The target is the ribosomal processing cysteine protease Prp from Entomoplasmatales.

Target sequence: MIKVKVKHESELIIQVEISGHAESGPYGQDLVCAAVSGITFGALNALDIHFSKDIDLEVLENKVIIKNKNLENQSLQTMLEMLKIQLSTIQSQYKQFIEIMEVY

Starting nanobody sequence: EVQLLESGGGEVQPGGSLRLSCAASGFTLSDYTMSWYRQAPGKQREWVSVILGHSFTGYAESVKGRFTISRDNAKNTLYLQMSSLRAEDTAVYYCARSYFDGALLGVDSWGQGTLVTVKP

A model of the two together, with the target as the first chain:
Amino acid sequence: MIKVKVKHESELIIQVEISGHAESGPYGQDLVCAAVSGITFGALNALDIHFSKDIDLEVLENKVIIKNKNLENQSLQTMLEMLKIQLSTIQSQYKQFIEIMEVY
Amino acid sequence: EVQLLESGGGEVQPGGSLRLSCAASGFTLSDYTMSWYRQAPGKQREWVSVILGHSFTGYAESVKGRFTISRDNAKNTLYLQMSSLRAEDTAVYYCARSYFDGALLGVDSWGQGTLVTVKP
Repeated sequence: MIKVKVKHESELIIQVEISGHAESGPYGQDLVCAAVSGITFGALNALDIHFSKDIDLEVLENKVIIKNKNLENQSLQTMLEMLKIQLSTIQSQYKQFIEIMEVY
Repeated sequence: EVQLLESGGGEVQPGGSLRLSCAASGFTLSDYTMSWYRQAPGKQREWVSVILGHSFTGYAESVKGRFTISRDNAKNTLYLQMSSLRAEDTAVYYCARSYFDGALLGVDSWGQGTLVTVKP
């Protein structure tokens, strides 16, 4: 199961943590892993291009943690919300494979 | 054909430094997530470092602050600068082409490895 934790401070996103994987299973389950990987990798690339100095990335073997170092950058907030919305869109169709937790 | 060839290993005293190189062929290195792994004698292969995108890097806690991953896109070469080396860093070091499966870092191609020995 893929787990997404979105941490907030004063209604602003301060951290996004993505962990786990959908196991390759029967037909159709590989699509969820491909979608989440594409969304996550694409977002990391966009953050690297536009906000590299405002982001601290932590990578572990099964976890990626995106830390926001500039809460006053509104464009960065919009991009982090886009990442969250894209993951939520996949989760809404595949609830058994993705869990999203928001912490305030 | 994808090939990864490591070099720069050798013997070093504790506190010393080495720079490992990984020459890539058969693909454009800057288009891929690249990583370093290591395997000490009798142990499982463990992740050391990753470089992704333009500037994002990641490190295992045991090497953070001592190792630096980088690449030279013109030479299609990945590097691992190792400093403040310790006896527990003794291992065969592998260059890897990596991918993400969800948040899991996987490997689709391995190099042959280069031995680093930190003498006590």

All structures and binding effects described here are computed predictions, not measurements.

## Mutant 1

The binder's Phe56, in CDR2, rests against target Leu44, Leu47, Asp48, Ile55 and Leu57. What does changing phenylalanine 56 to isoleucine do?

Prediction: The mutant is predicted to bind far better and becomes the parent for further mutations. Ile56 gives up target Leu47 and Ile55 but reaches Val59. A compact, branched side chain probably fits this hydrophobic patch better than a ring.

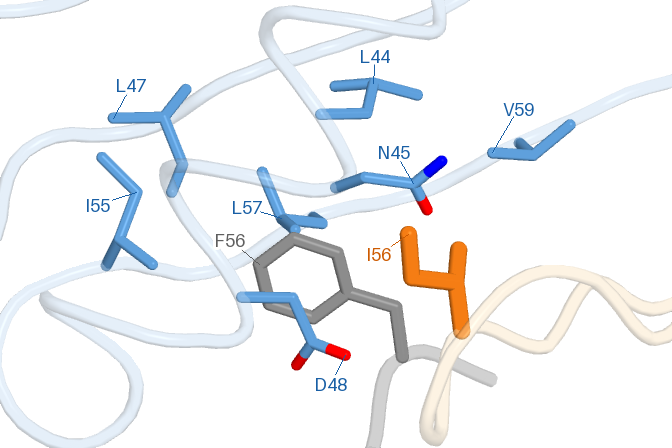
Phenylalanine 56 (gray) to isoleucine (orange), with target residues including Leu44, Leu57 and Val59 in blue. Only one of the repeated predictions is pictured each time, with dashes for its possible hydrogen bonds; the discussion ignores those that don't recur across predictions.

## Mutant 2

Val50, in CDR2, touches target Val59. Does changing valine 50 to leucine matter?

Prediction: Predicted binding is about the same, so the parent stays. Leu50 meets the same residue, and its extra carbon seems to add little.

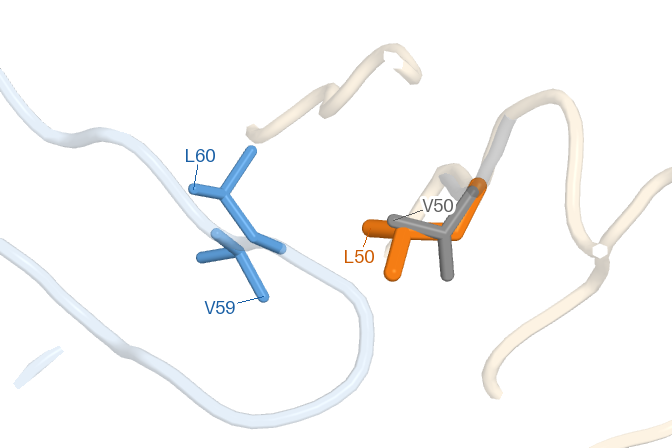
Valine 50 to leucine, beside target Val59 and Leu60.

## Mutant 3

In CDR2, His54 grazes target Asn45 and Asp48, and Thr57 grazes target Val59. In CDR3, Phe100 contacts target Phe41 and Val59, and its backbone hydrogen-bonds to Ser37. What follows from histidine 54 to arginine, threonine 57 to alanine and phenylalanine 100 to tyrosine?

Prediction: Together they are expected to help, and all three are kept. Arg54 forms a salt bridge with target Asp48, which loses its hydrogen bonds to binder Ser55. Tyr100 adds a hydrogen bond to the target's Leu60 backbone, while Ala57 makes little contact. Either new polar link could explain the gain.

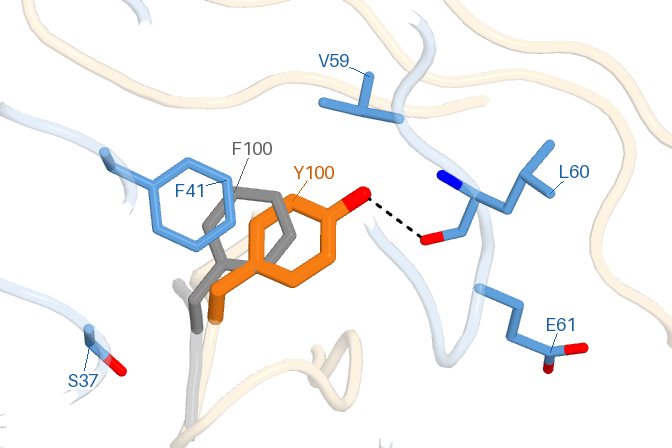
Phenylalanine 100 to tyrosine, near target Ser37, Phe41 and Leu60.

## Mutant 4

Ile56 contacts target Leu44, Asp48, Leu57 and Val59. Ala103, in CDR3, lies against target Ile18 and Ser19 and pairs backbones with Gly20 and Lys63. How do isoleucine 56 to phenylalanine and alanine 103 to histidine fare?

Prediction: Predicted binding is much weaker, and neither is kept. The binder shifts, His103 moves to target His21 and Tyr27 without those backbone pairings, and binder Arg54 loses its salt bridge. Phe56 was already disfavored, so the histidine's share is uncertain.

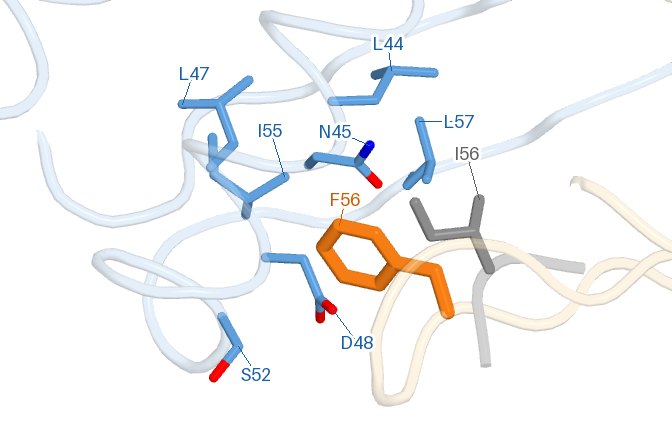
Isoleucine 56 to phenylalanine, near target Asp48, Ile55 and Leu57.

## Mutant 5

Leu52, in CDR2, touches target Phe41 and Val59, while Gly106, in CDR3, just brushes target His21. What comes of leucine 52 to phenylalanine with glycine 106 to arginine?

Prediction: By the model, this mutant is more likely to bind, and it becomes the parent. Phe52 additionally reaches Leu44 and Asn45 on the target helix, and binder Ala57 and Gly58 now pair backbones with target Val59. Arg106 hardly makes contact, so the ring is the likelier contributor, though it is not tested alone.

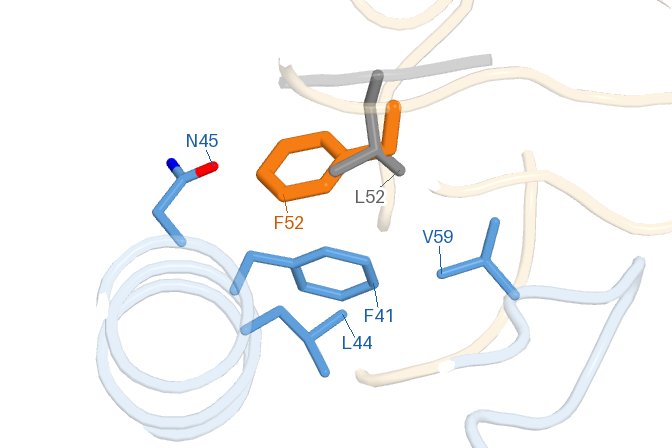
Leucine 52 to phenylalanine, among target Phe41, Leu44, Asn45 and Val59.

## Mutant 6

Ala103 sits against target Ile18 and Ser19, with backbone hydrogen bonds to Gly20 and Lys63. What about alanine 103 to leucine?

Prediction: Little change in binding is expected, and alanine stays. Leu103 adds contacts with target Phe41 and Val64 but loses the bond to Lys63, and these effects may cancel.

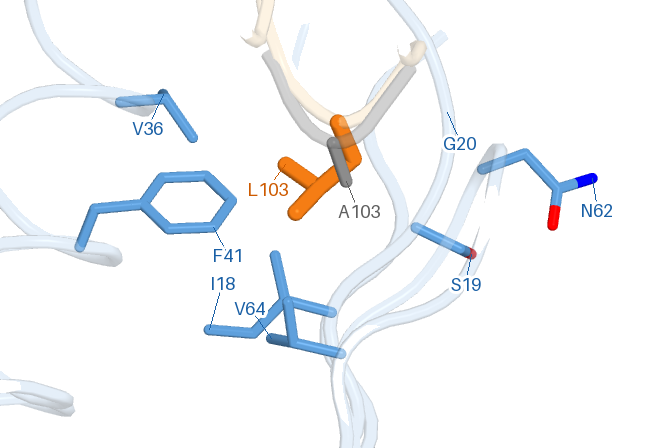
Alanine 103 to leucine, near target Ile18, Phe41 and Val64.

## Mutant 7

Val50 contacts target Val59, and Leu104, in CDR3, contacts target His21 and Asn62. What is the effect of valine 50 to isoleucine plus leucine 104 to serine?

Prediction: The pair is expected to hurt and is dropped. Ile50 adds target Leu60, and Ser104 hydrogen-bonds to target Gly20, His21 and Asn62. These contacts do not explain the decline.

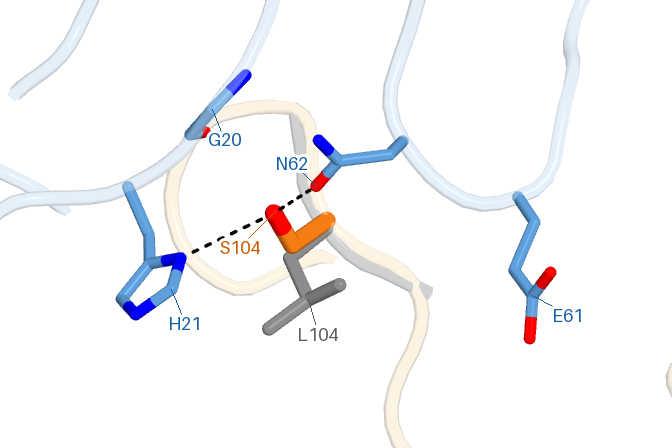
Leucine 104 to serine, beside target Gly20, His21 and Asn62.

## Mutant 8

Val50 touches target Val59, Phe52 spans target Phe41, Leu44, Asn45 and Val59, and Tyr100 meets target Ser37, Phe41 and Leu60. What happens with valine 50 to isoleucine, phenylalanine 52 to leucine and tyrosine 100 to phenylalanine?

Prediction: The mutant is predicted to bind worse, so the parent stands. Ile50 keeps its contact, but Leu52 falls short of target Leu44 and Asn45, and Phe100 lacks the hydroxyl that bonded to target Leu60. Backbone pairing with target Val59 also disappears. Any of these losses could contribute.

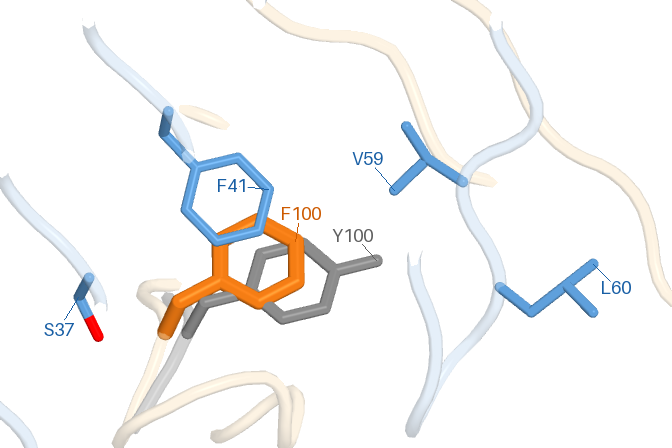
Tyrosine 100 to phenylalanine, near target Phe41, Val59 and Leu60.

## Mutant 9

Tyr100 contacts target Phe41 and Leu60, and both it and binder Gly102 bond through their backbones to target Ser37. Arg106 skims target His21. How do tyrosine 100 to arginine, glycine 102 to lysine and arginine 106 to lysine compare with the parent?

Prediction: The model makes binding far less likely, and none is kept. The binder repositions, Arg100 retains only its bond to target Ser37, Lys102 loses its own, and Lys106 finds no steady partner. Losing the ring and crowding the glycine site are both plausible causes.

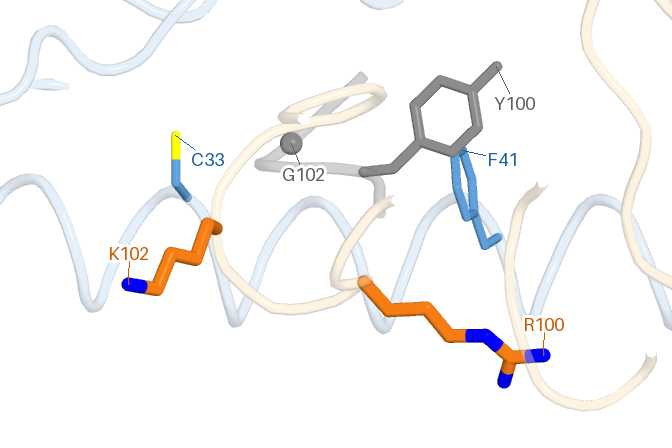
Tyrosine 100 to arginine and glycine 102 to lysine, near target Cys33 and Phe41, with the parent overlaid on the new pose.

## Mutant 10

Leu104 lies against the target loop residues His21 and Asn62. What does leucine 104 to glutamine do?

Prediction: Predicted binding holds level, and leucine stays. Gln104 keeps both contacts and hydrogen-bonds to the target backbone at Gly20 and Glu61. The new bonds may only repay the cost of taking polar groups out of water.

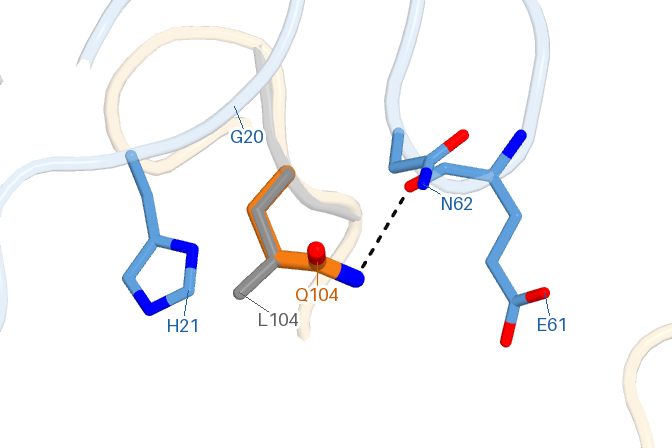
Leucine 104 to glutamine, among target Gly20, His21, Glu61 and Asn62.

## Mutant 11

Ala57 and Gly58 pair backbones with target Val59, and Arg106 grazes target His21. What results from alanine 57 to tyrosine, glycine 58 to tryptophan and arginine 106 to tyrosine?

Prediction: The set is expected to hurt badly and is discarded. Trp58 covers target Glu58, Val59 and Leu60, and Tyr106 meets target His21 and Tyr27, but Tyr57 has no lasting contact. Both backbone bonds to target Val59 vanish, which suggests that added bulk cannot replace close pairing with this strand.

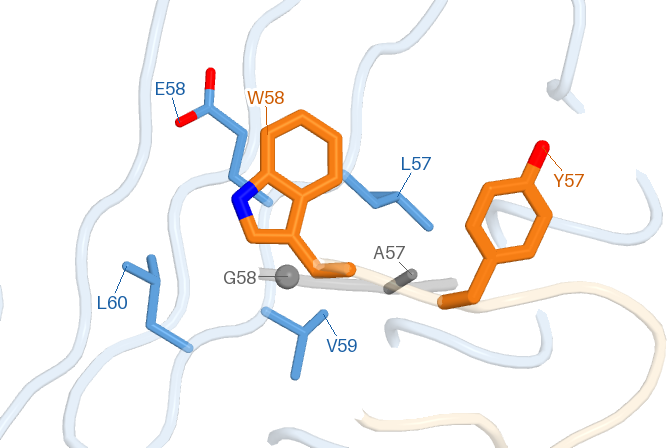
Glycine 58 to tryptophan and alanine 57 to tyrosine, along target Leu57 through Leu60.

## Mutant 12

Tyr100 leans on target Phe41 and hydrogen-bonds to Ser37 and Leu60. How does tyrosine 100 to glutamine fare?

Prediction: Predicted binding is weaker, so tyrosine remains. Gln100 still touches target Phe41 but makes neither hydrogen bond. The rigid ring probably positions its hydroxyl in a way that a flexible side chain cannot imitate.

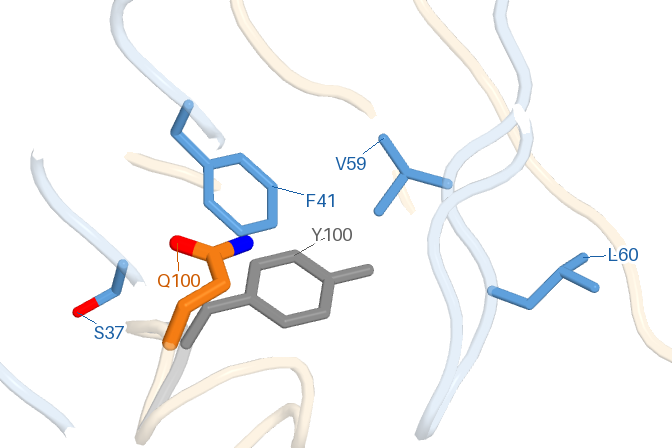
Tyrosine 100 to glutamine, near target Ser37, Phe41 and Leu60.

## Mutant 13

Ala57 and Gly102 make backbone hydrogen bonds to target Val59 and Ser37, respectively. What about alanine 57 to threonine with glycine 102 to glutamate?

Prediction: This mutant is predicted to bind far worse, and the parent stays. Both bonds survive, and Glu102 adds contacts with target Ile2, His21, Ala22, Cys33 and Val36. Burying a charge in this partly hydrophobic site may be costly, although the threonine could share the blame.

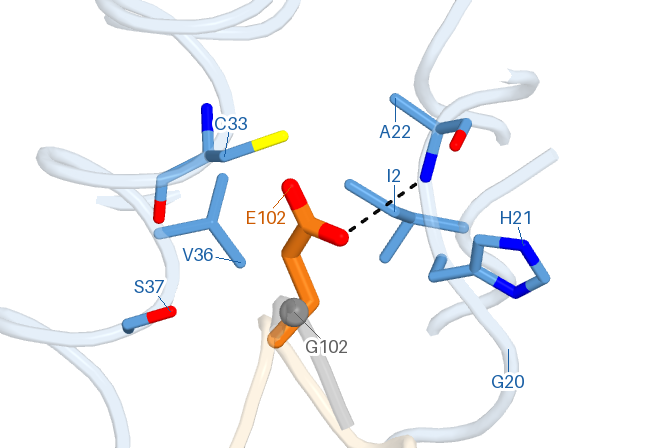
Glycine 102 to glutamate, among target Ile2, His21, Cys33 and Val36.

## Mutant 14

Asp101, in CDR3, touches target Cys33. Does changing aspartate 101 to asparagine matter?

Prediction: Binding is expected to be essentially unchanged, and aspartate is retained. Asn101 makes the same contact, so the charge appears unimportant here.

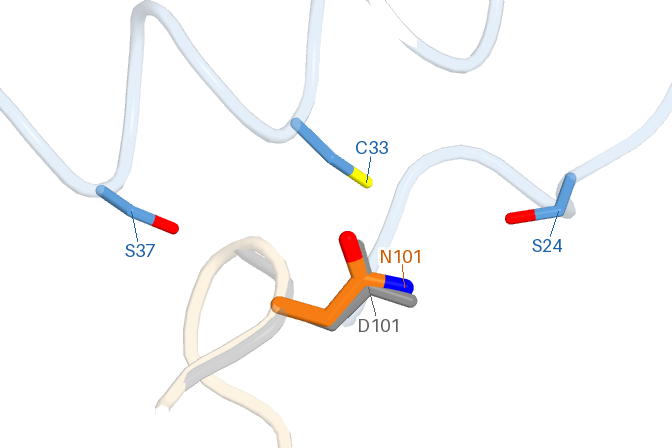
Aspartate 101 to asparagine, near target Ser24, Cys33 and Ser37.

## Mutant 15

Phe52 contacts target Phe41, Leu44, Asn45 and Val59. Leu104 touches target His21 and Asn62, and Leu105 rests on target Glu61, pairing with its backbone. What follows from phenylalanine 52 to isoleucine, leucine 104 to lysine and leucine 105 to isoleucine?

Prediction: Much weaker binding is predicted, and all three are dropped. Ile52 loses target Leu44 and Asn45, Lys104 loses target His21, and Ile105 keeps only its backbone bond. Backbone pairing with target Val59 also goes, so the damage may be spread over both loops.

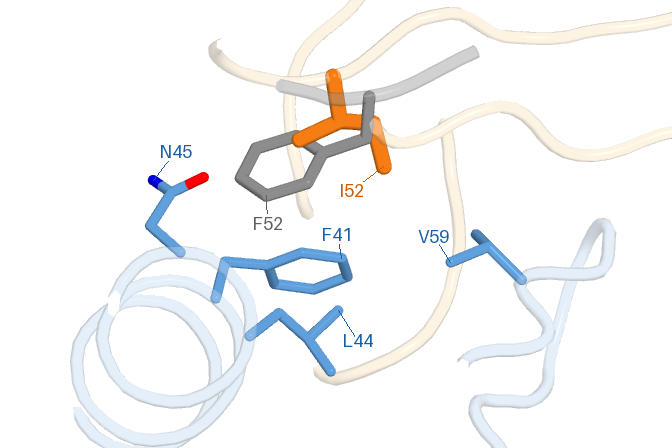
Phenylalanine 52 to isoleucine, near target Phe41, Leu44, Asn45 and Val59.

## Mutant 16

Phe52 bridges the target's helix and its Val59, while Tyr100 meets target Ser37, Phe41 and Leu60. What do phenylalanine 52 to tryptophan and tyrosine 100 to phenylalanine do?

Prediction: The mutant is less likely to bind, by the model, and is not kept. Trp52 holds the helix but loses target Val59, as does binder Ala57, and Phe100 cannot bond to target Leu60. An oversized ring, the missing hydroxyl or both may be responsible.

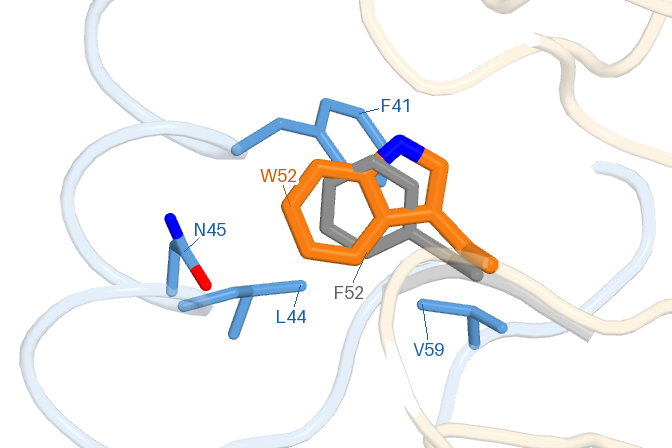
Phenylalanine 52 to tryptophan, near target Phe41, Leu44, Asn45 and Val59.

## What the predictions favor

Mutant 5 is the best design overall and is predicted to bind far better than the start. It carries Phe52, Arg54, Ile56, Ala57, Tyr100 and Arg106.

Final sequence: EVQLLESGGGEVQPGGSLRLSCAASGFTLSDYTMSWYRQAPGKQREWVSVIFGRSIAGYAESVKGRFTISRDNAKNTLYLQMSSLRAEDTAVYYCARSYYDGALLRVDSWGQGTLVTVKP

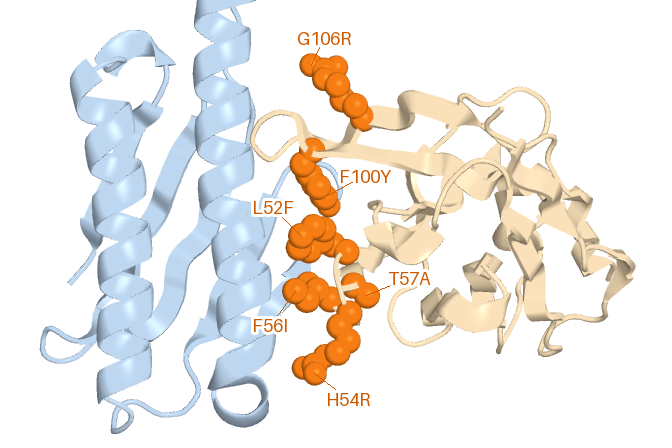
The final complex, with the target pale blue, the binder pale orange and side chains that differ from the start as orange spheres.

In the binder's CDR2, the predictions favor branched isoleucine at 56 against target Leu44, Leu57 and Val59. With support only from combined mutations, they also favor phenylalanine at 52 between helix and strand, arginine at 54 opposite target Asp48, and small residues at 57 and 58 that pair backbones with target Val59.

In CDR3, they favor tyrosine at 100, with its ring on target Phe41 and its hydroxyl on the target's Leu60 backbone, and glycine at 102. Binder positions 103 and 105 supply further backbone bonds. Leucine at 50 or 103, asparagine at 101 and glutamine at 104 are each tolerated without predicted gain.

The combined mutants argue against charges at binder positions 100 and 102, bulky rings at 57 and 58, and smaller or larger replacements for Phe52. Extra contacts alone do not reliably strengthen predicted binding, especially when they cost backbone hydrogen bonds.